# Shaping a nanobody interface on a VapC45 PIN-like domain

The surface covered in this study belongs to a VapC45 PIN-like domain-containing protein from Chloroflexota, and is built from the start of its chain, the ends of several helices and neighbouring loops. None of the nanobodies was made or assayed, so structures and binding effects alike are predictions.

Target: MILLCDENIGIGVPDALKAVGYDAHSAVGMGWDGKPDVDWLAWAGGAGMLVLSRDKKMLRLSRERQAIIDNDVGIVFLTTGEEHSARVLLNMLRKWDALESLNSFEPRPFAKFLSPNGRISDSYRGLSL

Starting nanobody: QVQLVESGGGLVQAGGSLRLSCAASGFTVSEAYMAWYRQAPGKEREWVAAIRPRGGTTKYADSVKGRFTISRDNAKNTVYLQMNSLKPEDTAVYYCYVQPGRSYWGQGTQVTVSA

Here is the predicted structure of the unmutated complex.
């Protein structure tokens, strides 16, 4: 699994995962900082990456939602936007194998929601793909 | 178990062509996500092309669209990258990639495009 962390995750989580041998990247570290979400979503979908984001509003924004659909994006949203990076890192380490199975076998496009306690769900507060 | 062996790299002049091969063992290429990545010196690995399982839908990075073609031969359990109209910017080590649970990478094959 190649994990791509959206700008709103920060660089600390993917850097820590990479340091311990996981294939994780930041959109900032790959030069997508300040560019429209539709562009790096198209790239991430083509590359078969699993996207991690805090920005559930993409599912309400018609351009971003359509980019997820058109580019066969697999994306996981954190259910809280203010979760500390250490808690995010712990959750990613605990759920890595489950997320890898999801990324390998779930029909694309997909959007899933990851709670702080590690629960993966198909919808959150009326949001779904 | 899973093994990827790339070949077909070399030195070529700009405008030339190469065909890279990725011979796979330990899995069936038609049932896997298969991709080509490349890495130029001092840069991160970048995605180039992919072929999806079963239906074989192909996708390309913008920098290679219209010049590169990914394909597979299920009888030989092999994935190809046909590279046409090569540019010096295409100079990199090219890696085969498969996604059957954990990420797997081949050893890489060097492609050098001279001006």
């Amino acid at each position: 699994m190649i994990l791509l962390c959206d700008e709103n995750i920060g660089i600390g989580v993917p850097d820590a995962l990479k340091a311990v041998g996981y294939d994780a990247h930041s959109a900032v570290g790959m030069g997508w900082d300040g560019k429209p979400d539709v562009d790096w979503l198209a790239w991430a979908g083509g590359a078969g990456m699993l996207v991690l984001s805090r920005d559930k509003k993409m599912l309400r924004l018609s351009r971003e939602r359509q980019a997820i659909i058109d580019n066969d994006v697999g994306i996981v949203f954190l259910t809280t936007g203010e979760e500390h990076s250490a808690r995010v890192l712990l959750n990613m380490l605990r759920k890595w194998d489950a997320l890898e199975s999801l990324n390998s076998f779930e029909p694309r496009p997909f959007a899933k929601f990851l709670s702080p306690n590690g629960r993966i769900s198909d919808s959150y507060r009326g949001l779904s793909l | 178990q899973v093994q990827l062996v790339e070949s077909g790299g070399g030195l070529v002049q700009a405008g030339g062509s190469l065909r890279l091969s990725c011979a796979a063992s330990g899995f069936t290429v038609s049932e896997a996500y298969m991709a080509w990545y490349r890495q130029a010196p001092g840069k991160e690995r970048e995605w180039v092309a992919a072929i999806r399982p079963r239906g074989g839908t192909t996708k390309y990075a913008d920098s290679v669209k219209g010049r590169f073609t990914i394909s597979r031969d299920n009888a030989k359990n092999t994935v190809y990258l046909q590279m046409n109209s090569l540019k010096p910017e295409d100079t990199a080590v090219y890696y085969c990639y498969v996604q059957p649970g954990r990420s797997y990478w081949g050893q890489g094959t060097q492609v050098t495009v001279s001006a």

Numbering runs sequentially along each chain, without an antibody scheme. Each mutant was compared with the parent, the best design up to that point. The starting nanobody had no reliably modelled binding position.

## 1. Y33F + R52Y + P100L

Y33F + R52Y + P100L in the binder was predicted to strengthen binding greatly. In CDR1, Phe33 lay against target Ala47 and Gly48. In CDR2, Tyr52 rested on target Asp72 and Arg108 and hydrogen-bonded to the Gly45 and Asp72 backbones. In CDR3, Leu100 made a hydrophobic contact with target Phe105. The credit could not be divided, and all three substitutions passed into the new parent.

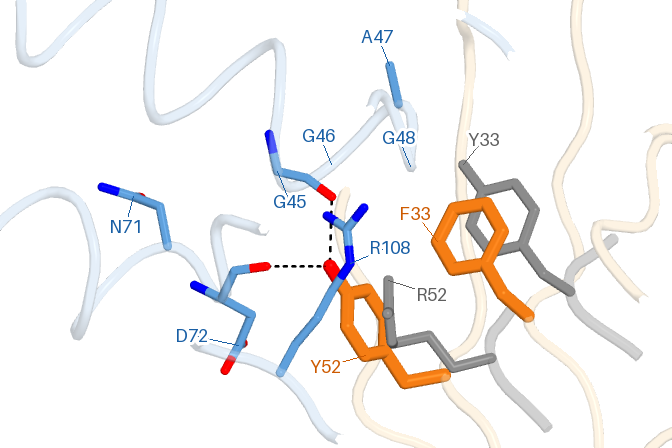
Y33F and R52Y near target Gly45 to Gly48, Asp72 and Arg108, with old side chains gray, new ones orange and target residues blue. Throughout, dashed lines are the polar contacts of just the one model drawn; the discussion ignores those that don't recur across predictions.

## 2. A50V + Y52F + Y97L

The predicted effect of A50V + Y52F + Y97L on binding was strongly negative, and no dependable complex emerged. Phe52 lacked the hydroxyl for tyrosine's hydrogen bonds, Leu97 replaced a CDR3 ring that had covered target Ile2, and Val50 added bulk where alanine had grazed target Gly46. Any of these could have been responsible.

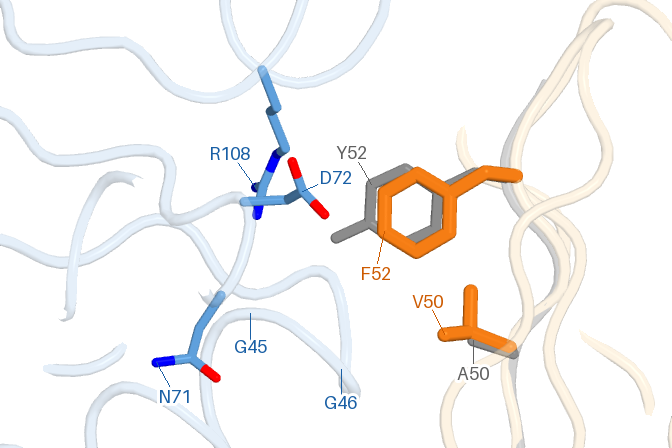
Y52F and A50V superimposed on the parent complex, near target Gly45, Gly46, Asp72 and Arg108.

## 3. Y52N + K59R + G101Q

The Y52N + K59R + G101Q variant was predicted to bind much worse. Asn52 hydrogen-bonded to target Asp72 but lost the ring's packing and its bond to Gly45. Arg59 kept lysine's salt bridge with Asp72 and added a bond to the target's Asp70 backbone. Gln101 made only glancing contacts, while binder Leu100 left Phe105. The new polar contacts apparently could not repay the lost packing.

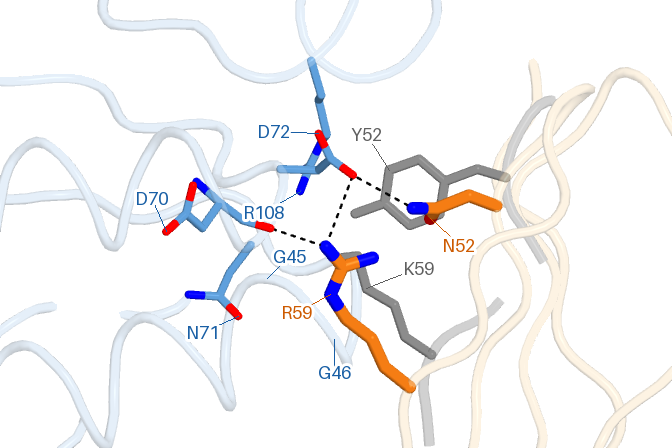
K59R and Y52N near target Gly45, Asp70, Asn71, Asp72 and Arg108.

## 4. F33Y + L100H

F33Y + L100H in the binder was expected to strengthen binding. Tyr33 kept the ring contact and added hydrogen bonds to the backbone of target Gly46, Ala47 and Gly48. Such small residues leave their backbone accessible, which probably suited a hydroxyl-tipped ring. His100 took over leucine's contact with Phe105, and binder Gln99 traded bonds to target Met1 and Ser104 for one to the Gly48 backbone. This mutant became the parent.

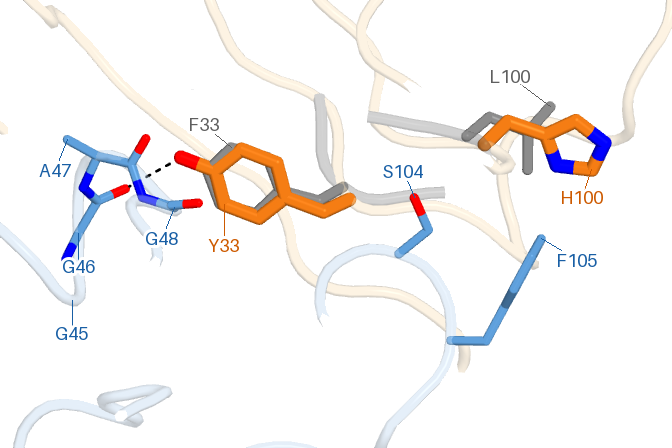
F33Y and L100H near target Gly45 to Gly48, Ser104 and Phe105.

## 5. Y33G + H100L + R102Q

The computed effect of Y33G + H100L + R102Q on binding was strongly negative, leaving the binder without a credible placement. Glycine removed the side chain that had engaged target Gly46 to Gly48. This seemed the likeliest cause, since Leu100 had served in mutant 1 and binder Arg102 only brushed target Glu100 and Ser104.

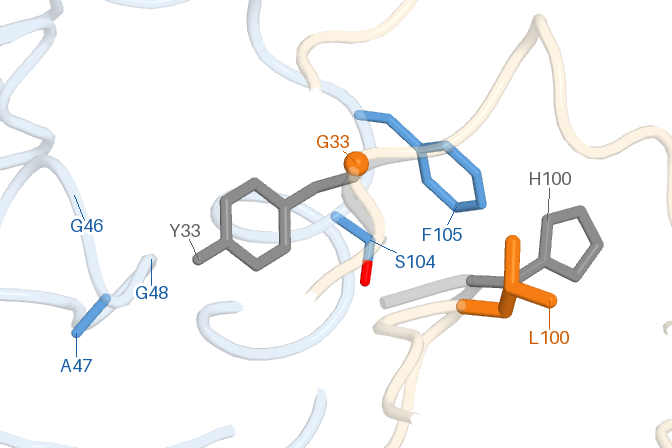
Y33G and H100L superimposed on the parent complex, near target Gly46 to Gly48 and Phe105.

## 6. Y33I + Y52R + Y97W

The Y33I + Y52R + Y97W variant was modelled as binding far worse. The binder shifted, and none of the replacements for the three tyrosines held a lasting target contact. Binder Trp47 also lost its bond to the target's Gly46 backbone, and Lys59 its salt bridge with Asp72. Bulk alone apparently did not reproduce the tyrosines' fit.

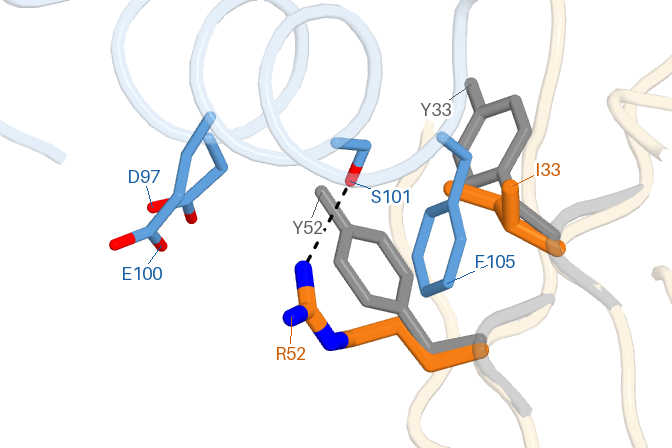
Y52R and Y33I with the parent superimposed on the mutant complex, showing target Asp97, Glu100, Ser101 and Phe105.

## 7. Y33S + H100L

Y33S + H100L in the binder was predicted to weaken binding severely, with no trustworthy complex. Serine retained a hydroxyl, but was probably too short to reach the target's Gly46 to Gly48 backbone and had no ring to cover it. Leu100 again accompanied the change, although its earlier fit against Phe105 pointed suspicion at position 33.

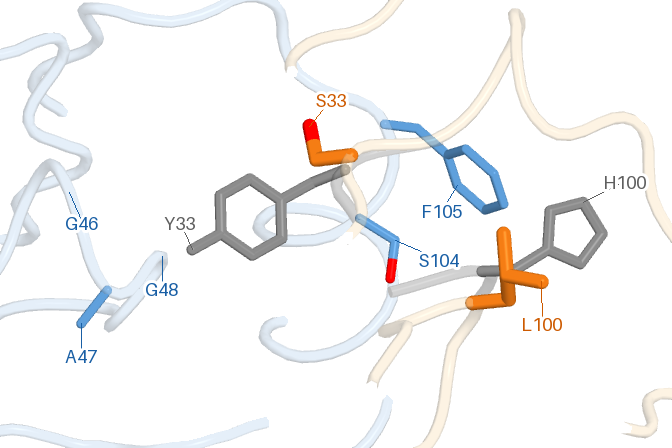
Y33S and H100L superimposed on the parent complex, near target Gly46 to Gly48 and Phe105.

## 8. G101I + R102N

The expected effect of G101I + R102N on binding was strongly negative. Ile101 kept glycine's backbone hydrogen bond to target Ser104 and reached Phe105, while Asn102 remained as peripheral as arginine. Binder Ser103 gained bonds to target Glu100, but His100 lost Phe105, Gln99 lost Ser104 and Tyr52 lost Arg108. The branched side chain may have unsettled CDR3.

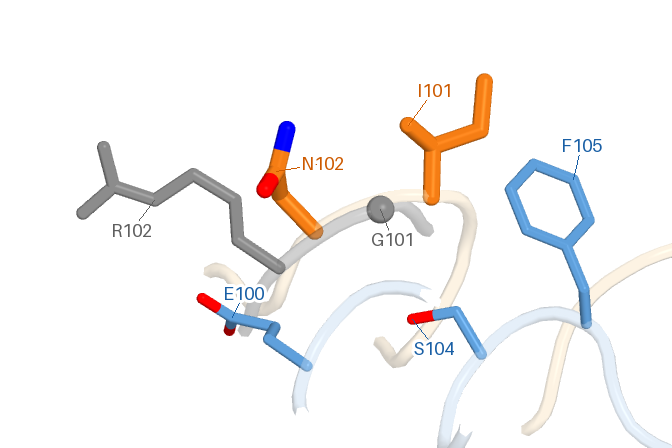
G101I and R102N near target Glu100, Ser104 and Phe105.

## 9. Y33F + G101Q

The Y33F + G101Q variant was predicted to bind worse. Phe33 still covered target Ala47 and Gly48 but gave up tyrosine's backbone hydrogen bonds. Gln101 preserved the bond to target Ser104 and added contact with Phe105. Together with mutant 4, this suggested that the hydroxyl at position 33 mattered.

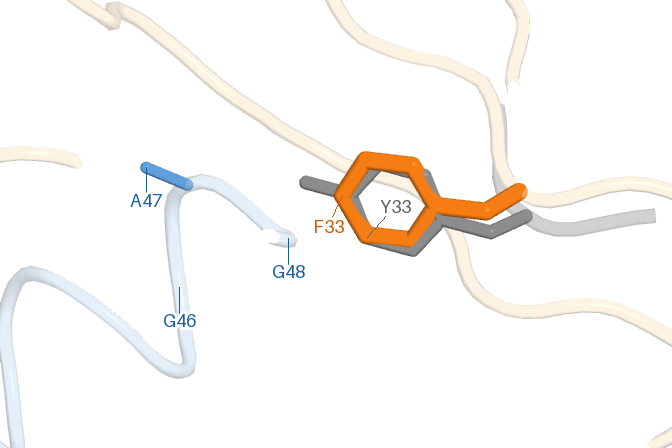
Y33F beside target Gly46, Ala47 and Gly48.

## 10. Y52S + R102H

Y52S + R102H in the binder was computed to weaken binding greatly. Ser52 sustained none of tyrosine's contacts with target Gly45, Asp72 and Arg108, and binder Lys59 lost its packing against Asp72. His102 gained packing and a hydrogen bond with target Glu100, seemingly too little to compensate.

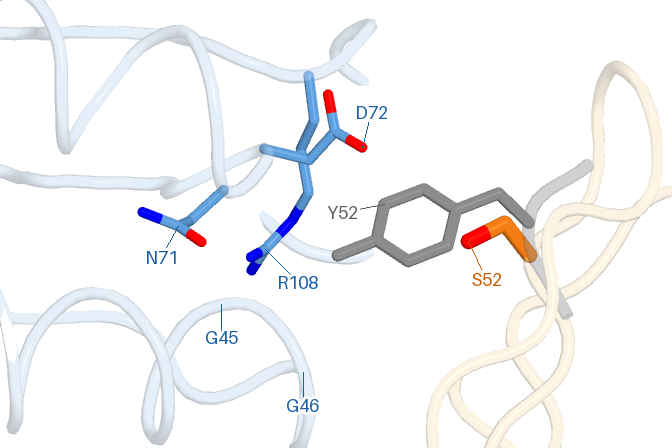
Y52S near target Gly45, Asp72 and Arg108.

## 11. Y52S + Y97V

The predicted effect of Y52S + Y97V on binding was strongly negative, and the binder could not be placed reliably. Two rings were removed together, one from target Asp72 and Arg108 and one from Ile2. The short replacements presumably could not span those gaps.

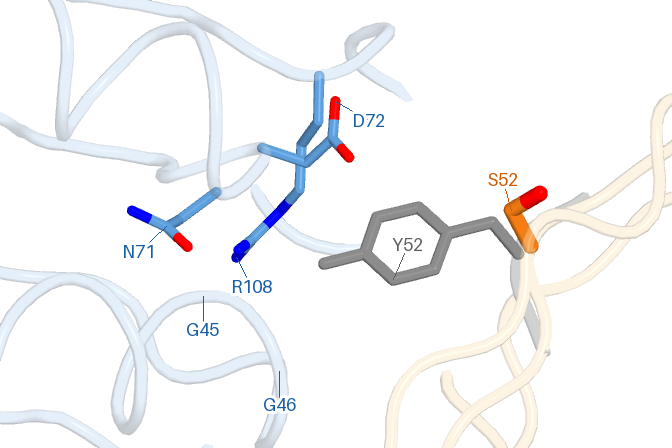
Y52S superimposed on the parent complex, near target Gly45, Asp72 and Arg108.

## 12. Y97F + R102S

The Y97F + R102S variant was expected to bind worse. Phe97 lay against target Ile2 as tyrosine had, and Ser102, like arginine, only skimmed target Glu100 and Ser104. The contacts did not explain the decline.

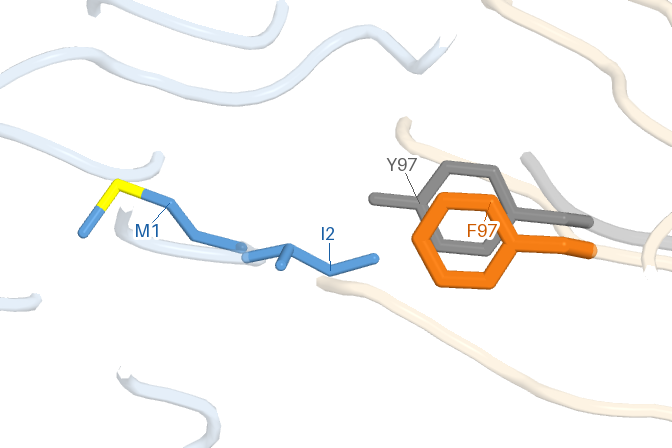
Y97F beside target Met1 and Ile2.

## 13. K59H + G101Q

K59H + G101Q in the binder was predicted to leave binding about the same, so the parent was retained. His59 replaced the salt bridge to target Asp72 with a hydrogen bond and also touched Asn71. Gln101 again reached Phe105. Binder Tyr52 and Ser103 gained bonds to target Arg108 and Glu100, respectively, while Gln99 lost its packing against Ser104. Gains and losses may have balanced.

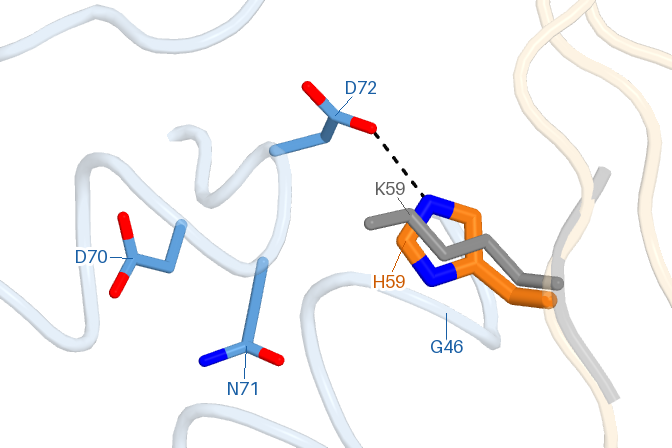
K59H near target Gly46, Asp70, Asn71 and Asp72.

## 14. Q99S + H100I

The modelled effect of Q99S + H100I on binding was negative. The shorter Ser99 hydrogen-bonded to target Ser104 but lost glutamine's packing there and its bond to the Gly48 backbone. Ile100 maintained contact with Phe105, so the reduced reach at position 99 was the more visible explanation.

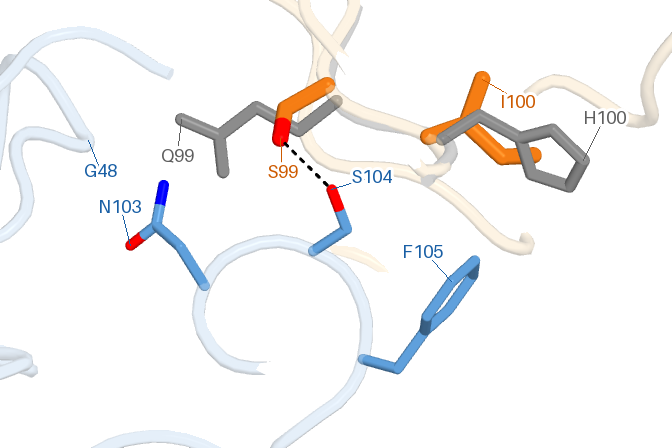
Q99S and H100I near target Gly48, Ser104 and Phe105.

## 15. G101F + S103N

The G101F + S103N variant was predicted to bind much worse. Asn103 kept serine's bond to the target's Met1 backbone, adding packing there and a bond to Asp23. Phe101 retained the Ser104 bond and met target Phe105, but binder His100 lost that ring. As in mutant 8, a bulky hydrophobic residue at 101 may have displaced its neighbour.

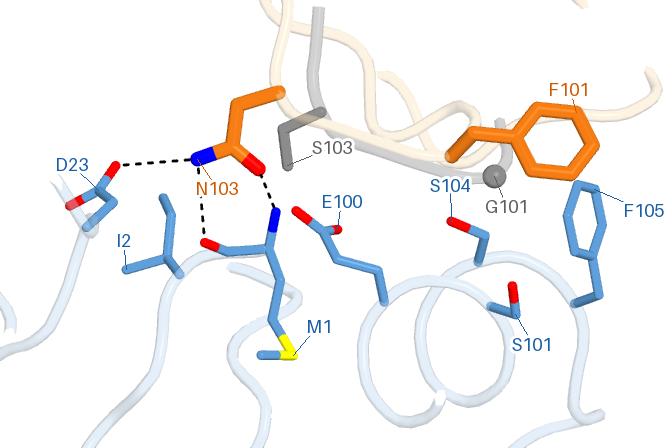
G101F and S103N near target Met1, Asp23, Ser104 and Phe105.

## What the target asks of a binder

Mutant 4 was the best design overall. It differed from the start only by R52Y + P100H, yet had a confidently modelled interface and far better predicted binding.

Final nanobody: QVQLVESGGGLVQAGGSLRLSCAASGFTVSEAYMAWYRQAPGKEREWVAAIYPRGGTTKYADSVKGRFTISRDNAKNTVYLQMNSLKPEDTAVYYCYVQHGRSYWGQGTQVTVSA

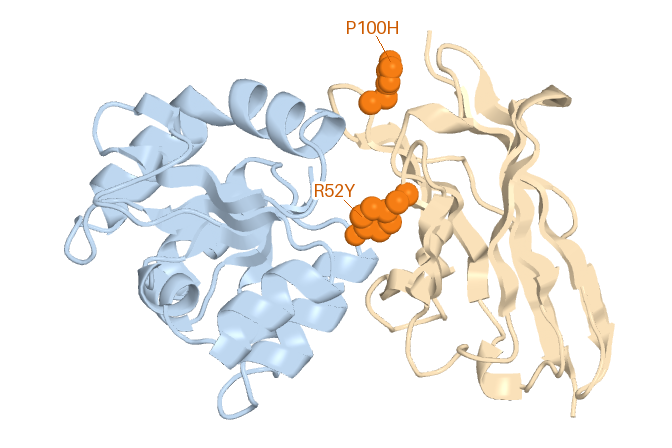
The final complex, with the target pale blue, the binder pale orange and side chains that differ from the start as orange spheres.

The predictions favored tyrosine at binder positions 33 and 52, probably because it combines a flat ring with a hydroxyl able to reach the target's backbone at Gly45 to Gly48. Framework Tyr37 and Trp47 bonded to the same stretch, while Tyr37, Tyr97 and Trp105 covered target Ile2. Position 59 suited a hydrogen-bond donor for target Asp72, either lysine or apparently histidine. In CDR3, the models favored the reach of Gln99, histidine or leucine at 100 against target Phe105, and Gly101 and Ser103 bonding to target Ser104 and Met1.

The predictions argued against small or aliphatic replacements for the tyrosines at 33, 52 and 97, and against bulky hydrophobic residues at 101, where glutamine could be tolerated. Since every mutant combined substitutions, these preferences remained inferences.